Edits to a Minibinder Against a Chloroflexota Epimerase/Dehydratase Domain

The target was an NAD-dependent epimerase/dehydratase domain-containing protein from Chloroflexota.

Target sequence: MQHARTFESFESRRIVSINVEGTANMLELARKVQVARFVYVSSVGVYEGLGSQGETLTEGTPLHPRQLYNATKYASELITHRCGEAHGFVAAVARLG

Starting binder sequence: MSLKLTPISLLFKKKISSEEHKKIVRKRLNKKHAEIGIKAIEILEKETGEKKFDKIIIFLGSHLL

Computed backbone of the complex, before any changes:
């Protein structure tokens, strides 16, 4: 898959490294120090493409971010929740503007 | 290290109040990071119904300041 293998710019690789790999690294730290609570600071940008027609957006609204930054924030949210479930600590996501 | 921003780590041996966590965040961090940290602690209060915590990590990723 050509497009799946081509992060053409250094900035694209940095965004993925910081947001996704960085999240995984922090969750491993959280596991090692046995935090009770982990908060991932996400972005309202994960709602990209939604709400423009007045529809109500909730935590359960299916998300389809198209921009890389927004996609990596959403991916990090999913990773955070899965790791919290797997390791028995409470994981919260804060979508801030 | 692949992180752009340092996480906000609040790691104590026993539970302290969320107000104490917020004081520490205000004292340790610049204004923008402190604001984010305080909002994250308030979200934890709301979602858990708890006002005391011992170990919290708040990770921002590449979220801007």
């Amino acid at each position: 898959m050509q497009h799946a293998r081509t992060f053409e710019s250094f900035e694209s690789r940095r965004i993925v490294s910081i947001n996704v790999e960085g999240t995984a690294n922090m969750l491993e730290l959280a596991r090692k120090v046995q935090v009770a609570r982990f908060v991932y600071v996400s972005s309202v940008g994960v709602y990209e493409g939604l709400g423009s027609q007045g529809e109500t957006l909730t935590e359960g609204t299916p998300l389809h971010p198209r921009q890389l930054y927004n996609a990596t924030k959403y991916a990090s949210e999913l990773i955070t929740h899965r790791c919290g479930e797997a390791h028995g600590f409470v994981a919260a996501v804060a979508r801030l503007g | 290290m692949s992180l752009k921003l340092t996480p906000i780590s609040l790691l104590f041996k026993k539970k302290i109040s969320s107000e104490e966590h917020k004081k520490i965040v205000r004292k340790r961090l610049n204004k923008k990071h402190a604001e984010i940290g305080i909002k994250a602690i308030e979200i934890l209060e709301k979602e858990t119904g708890e006002k005391k915590f011992d170990k919290i990590i708040i990770f921002l990723g590449s979220h801007l300041l």

All structures and binding outcomes described here were computed, not measured.

1. The binder was changed by K55->W and L60->W. Predicted binding was impaired, and the candidate could not be placed reliably. These loop residues flanked the binder's third strand: K55 had formed backbone hydrogen bonds with target A36 and R37, and L60 had rested against target V41. Either bulky ring may have disturbed the strand's fit.

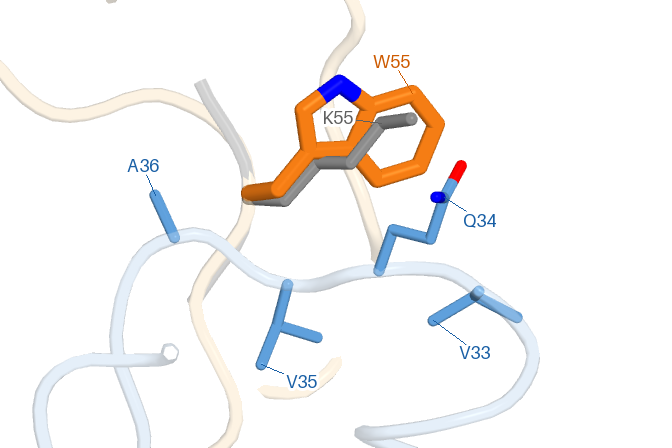
K55->W near target V33, Q34, V35 and A36, with the old side chain gray, the new one orange and target residues blue. Dashes in these pictures mark polar contacts in a single prediction; the text goes by what most predictions agree on, which may be fewer bonds.

2. Predicted affinity for the I56->R, I57->D candidate went down sharply, and its pose was uncertain. In the third strand, I57 had nestled among target L29, A30, V35 and F38, a nonpolar patch ill suited to a carboxylate. Arginine at the neighboring position might also have repelled target R37.

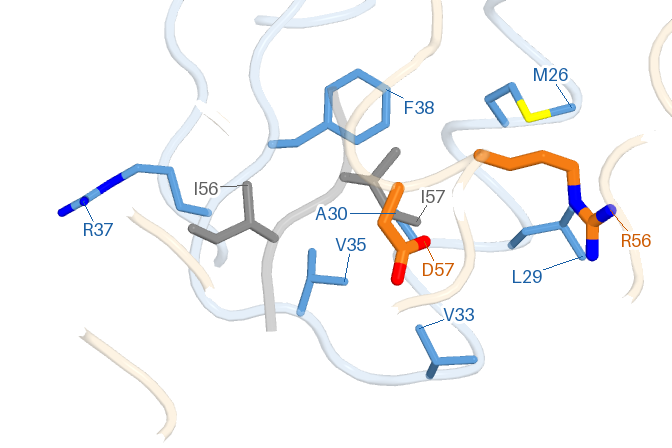
I56->R and I57->D near target L29, A30, V35, R37 and F38.

3. D54->E and G61->F were assessed together. The predicted verdict was a loss, with no dependable pose. In the binder's loops, D54 had only grazed target A36, and G61 target I18 and N19. Phenylalanine may have demanded room or backbone flexibility that was unavailable, though neither edit was tested alone.

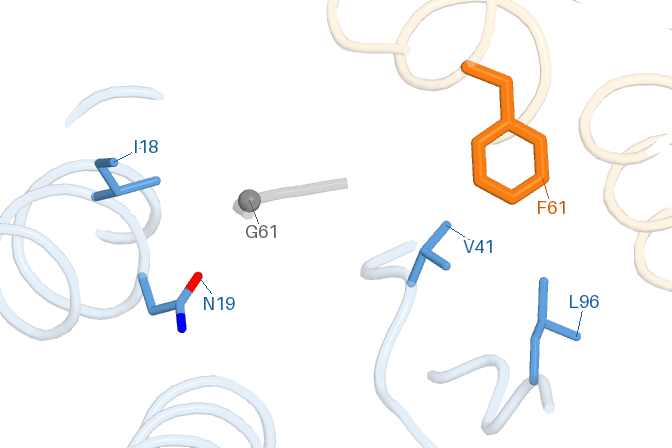
G61->F, laid onto the parent's pose, near target I18, N19, V41 and L96.

4. Carrying I58->T, the binder formed a weaker predicted interaction than the parent sequence did, and its placement was uncertain. I58, in the third strand, had lain against target V39. Threonine kept the branched shape but was smaller and polar, suggesting that nonpolar surface mattered here.

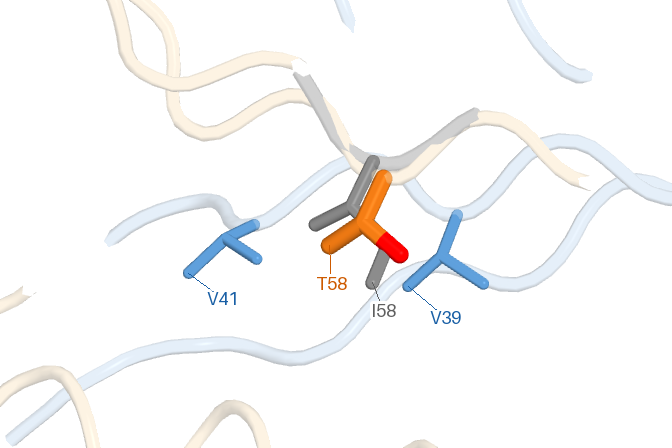
I58->T beside target V39 and V41.

5. When the binder took on L11->I and D54->N, predicted binding was essentially unchanged. In the second strand, I11 gave up leucine's contact with target V33 and only brushed target V35. N54 remained marginal, near target A36 and R37. These modest substitutions appeared tolerable together but were not kept.

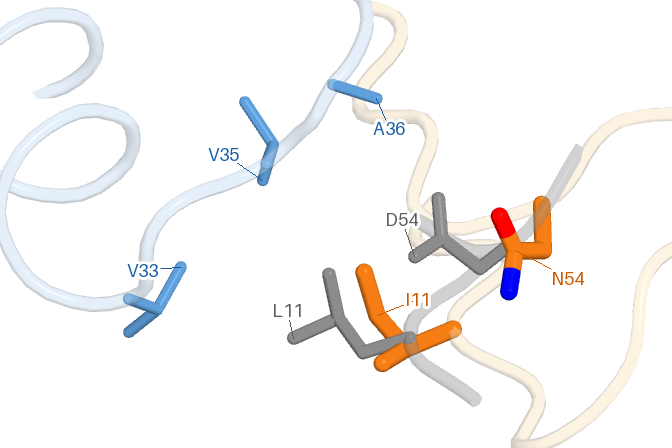
L11->I and D54->N near target V33, V35 and A36.

6. The edits A40->M and E47->Q impaired predicted binding and left the pose unresolved. Both lay in the binder's second helix, where A40 had touched target V39 and E47 had scarcely reached target A92 and V93. Methionine may have been too long for the space between helix and target.

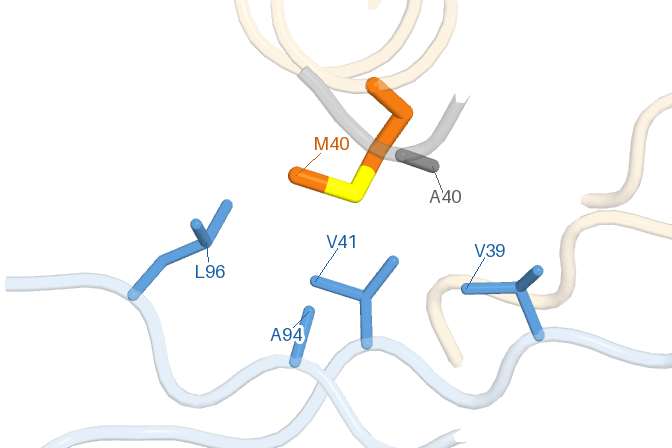
A40->M near target V39, V41, A94 and L96.

7. With I57->L and S62->A, predicted affinity went up. L57 preserved the contacts with target L29, A30, V35 and F38 and the backbone bonds to target R37 and V39. Loop residue A62 lost serine's side-chain hydrogen bond to target N19, but its backbone now bonded to target Y69 and K73 as well as N19. Either edit could have improved the fit. This candidate became the parent sequence.

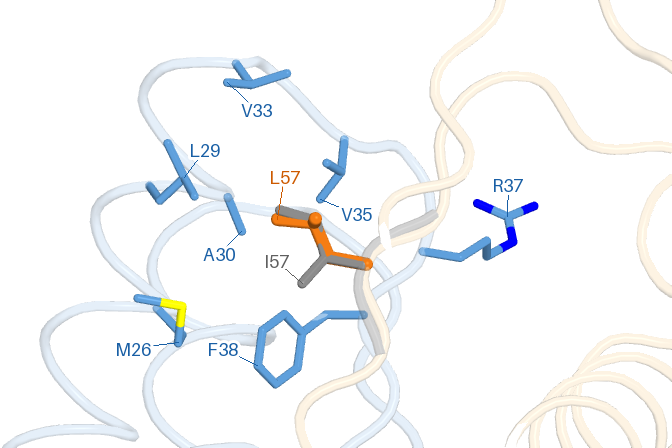
I57->L among target M26, L29, A30, V35 and F38.

8. I56->Y and L64->Q were evaluated. The predicted verdict was a large loss, without a trustworthy pose. I56 had had little contact with target R37, while L64, in the fourth strand, had leaned on target Y69. Glutamine offered that ring less nonpolar surface, and tyrosine may have crowded the third strand.

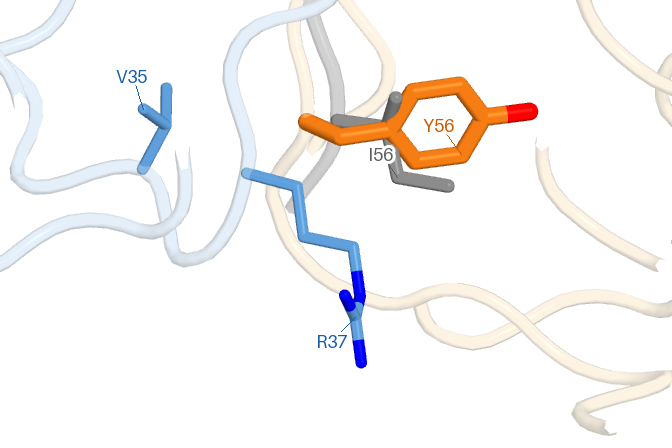
I56->Y near target V35 and R37.

9. Carrying E50->K and L64->A, the binder was predicted to interact more weakly than the parent sequence. Loop residue E50 had formed a salt bridge with target R37, whereas lysine set one positive charge beside another. A64 hardly reached target Y69. Both changes plausibly contributed.

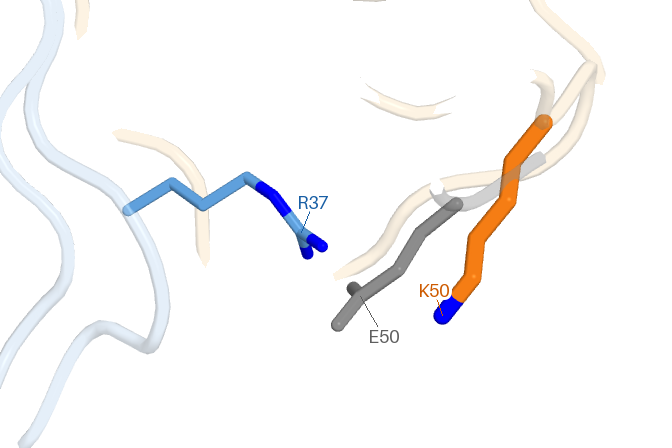
E50->K beside target R37.

10. Taking on N30->S and I56->L brought a large improvement in predicted binding. L56 settled against target R37, which isoleucine had only grazed, perhaps because leucine better reached the arginine's aliphatic stem. Binder L5 and P7 also gained contacts with target R14 and I18, respectively. Binder loop position 30 made no lasting target contact before or after, but an indirect effect remained possible. Both edits entered the parent sequence.

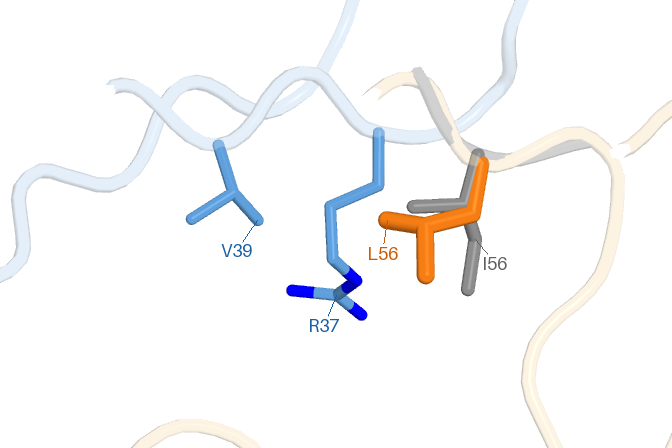
I56->L beside target R37 and V39.

11. The binder was changed by L60->P, and severe impairment of predicted binding followed. Proline retained the contact with target V41 and the backbone bond to target K73, so local contacts did not explain the loss. Its rigid ring may have strained the loop; farther away, binder L5 and P7 lost their contacts with target R14 and I18.

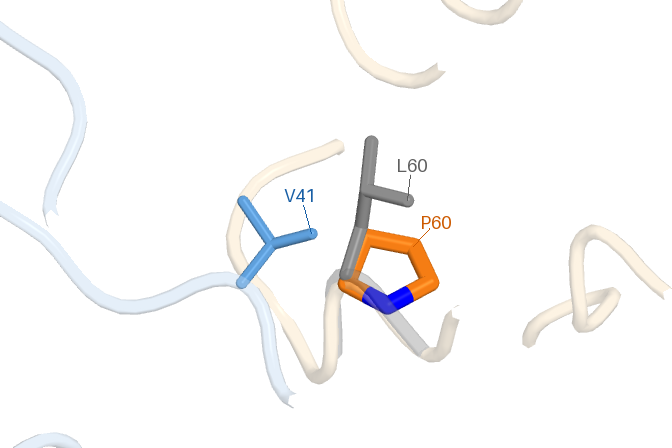
L60->P beside target V41.

12. Predicted affinity for the A40->R, L57->M candidate fell steeply. A40 had sat near target V39, V41, A94 and L96. R40 instead met target Q34 and H87 and lay near the like charge of target R31, suggesting a displaced helix. M57 kept the strand's backbone bonds and added contacts with target M26 and L29, but these did not rescue the pair.

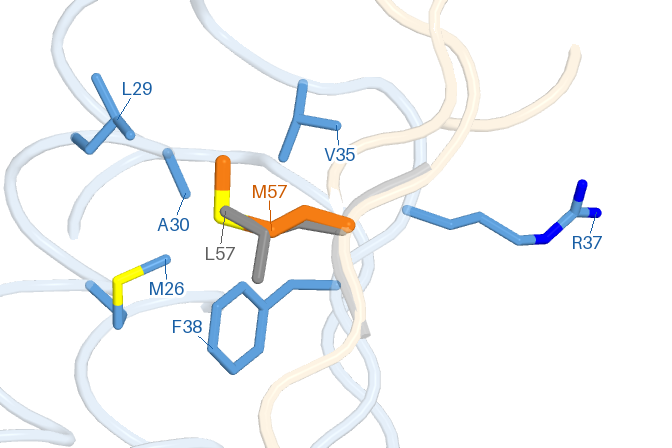
L57->M among target M26, L29, A30 and F38.

13. For L11->K with L44->F, the computed verdict was a large loss, and no reliable pose emerged. L11 had covered target V33, and L44, in the second helix, had lain against target R37. A charge at the first nonpolar contact or a larger ring at the second could have disrupted the fit.

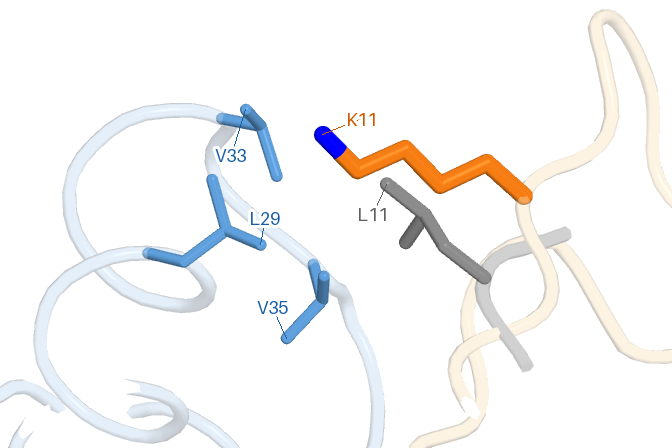
L11->K, laid onto the parent's pose, near target L29, V33 and V35.

14. Carrying S2->V and I36->Y, the binder formed a much weaker predicted interaction than the parent sequence did. Position 2, in the first strand, made no persistent target contact with either residue. In the second helix, Y36 met target L96 just as isoleucine had. The contacts offered no clear explanation.

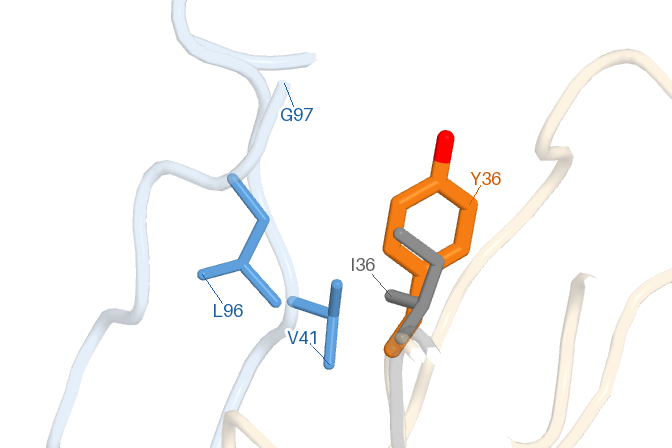
I36->Y near target V41, L96 and G97.

15. When the binder took on L64->Y, the result was an improvement in predicted binding. Tyrosine kept the side-chain contact with target Y69, although the backbone bond to it disappeared, and binder L3 now touched Y69 too. The broad aromatic face probably suited the target's ring. The edit was carried into the parent sequence.

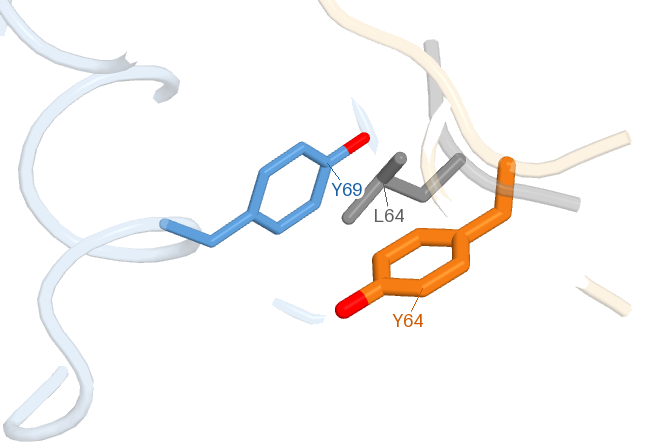
L64->Y beside target Y69.

16. The edits K55->Q and L57->E greatly impaired predicted binding and left the placement in doubt. K55 had hydrogen-bonded to the backbone of target Q34, and L57 had fitted against target A30 and F38. As with aspartate earlier, burying a carboxylate there was probably costly, though the second edit again prevented firm attribution.

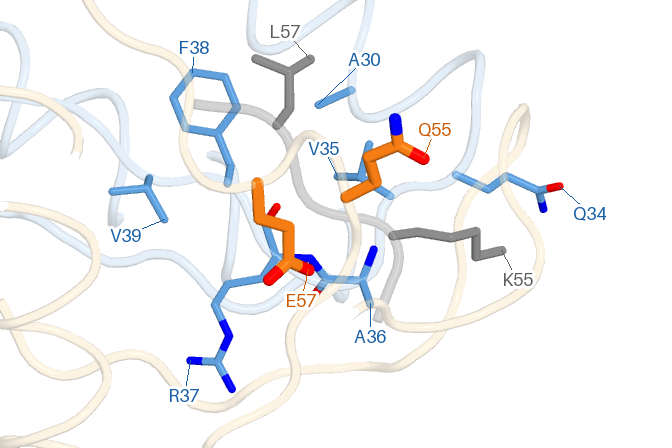
K55->Q and L57->E, laid onto the parent's pose, near target A30, Q34, V35 and F38.

17. With A40->Y and A62->V, predicted affinity went down markedly. Y40 reached target V39 and A92, while binder K39 and I43 lost contacts with target L96 and A94, suggesting a shifted helix. V62 added contacts with target I15, I18, N19 and Y69 but lost the backbone bond to Y69. Either larger side chain may have been obstructive.

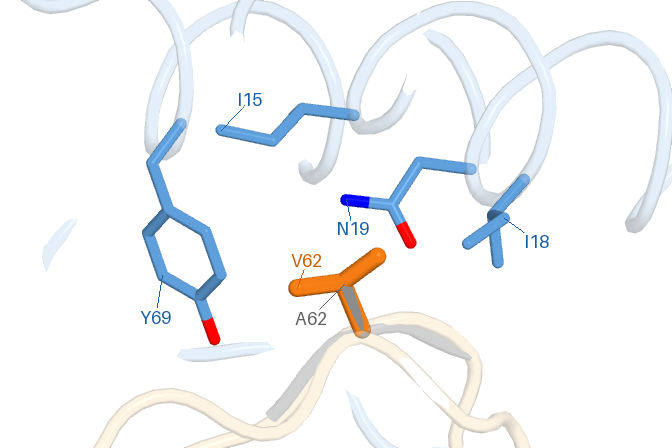
A62->V among target I15, I18, N19 and Y69.

18. The reversion L57->I was assessed alone. The predicted verdict was a large loss. Isoleucine kept the backbone bonds and additionally touched target M26 and V35, but binder I58 lost its contact with target V39. Branching close to the backbone may have unsettled the strand, indicating that shape mattered as well as hydrophobicity.

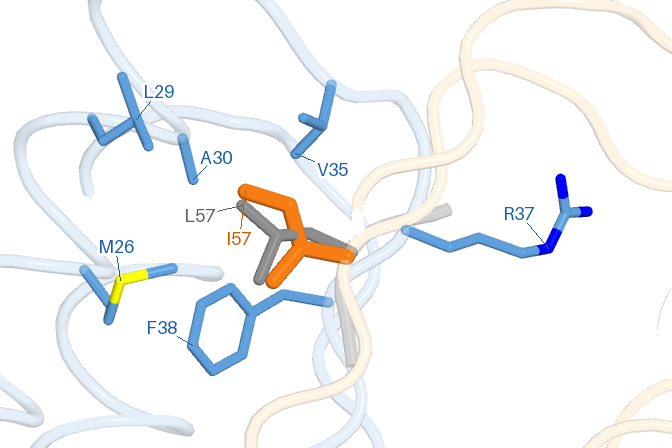
L57->I among target M26, A30, V35 and F38.

19. Carrying L3->I, the binder was predicted to interact more weakly than the parent sequence. In the first strand, L3 had spanned target I15 and Y69, whereas isoleucine reached only Y69. Leucine's more distant branch apparently bridged them better.

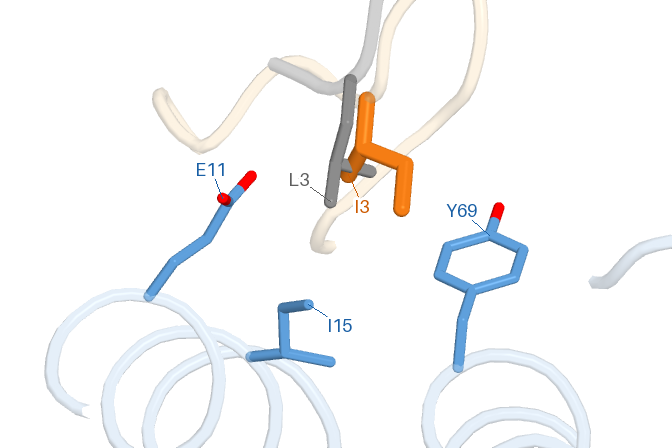
L3->I near target E11, I15 and Y69.

The best design was candidate 15, which carried N30->S, I56->L, I57->L, S62->A and L64->Y. Its modelled interface was confident, and its predicted binding was far better than that of the starting binder.

Final binder sequence: MSLKLTPISLLFKKKISSEEHKKIVRKRLSKKHAEIGIKAIEILEKETGEKKFDKLLIFLGAHYL

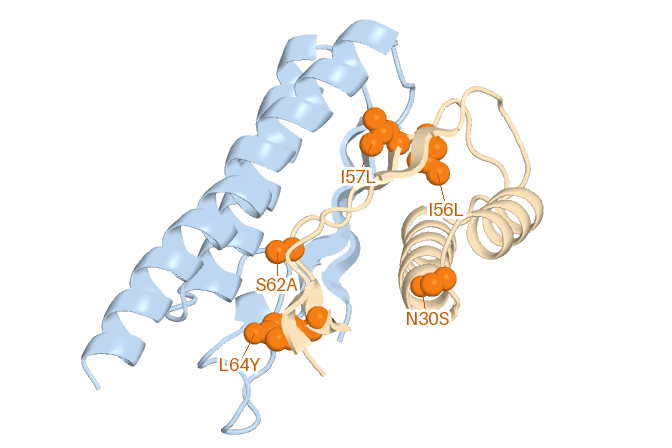
The final complex, with the target pale blue, the binder pale orange and side chains that differ from the start as orange spheres.

The predictions favored a binder whose residues 55 to 59 paired through the backbone with target residues 36 to 41 and presented closely fitting nonpolar side chains. On the binder, that meant leucine at 57 against target A30 and F38, isoleucine at 58 against target V39, and leucine rather than proline at 60. Binder F59, never varied, covered target G22, T23, M26, F38 and Y40. Target Y69 was best served by binder Y64 and L3.

Evidence from paired edits was less certain. It favored binder L56 and an acidic residue at 50 around target R37, a nonpolar residue at binder 11 near target V33, and small alanines at binder 40 and 62. The predictions argued against charge or polarity at the strand's nonpolar contacts, isoleucine at binder 3 or 57, and added bulk at binder 40 or 62, even when it made more contacts.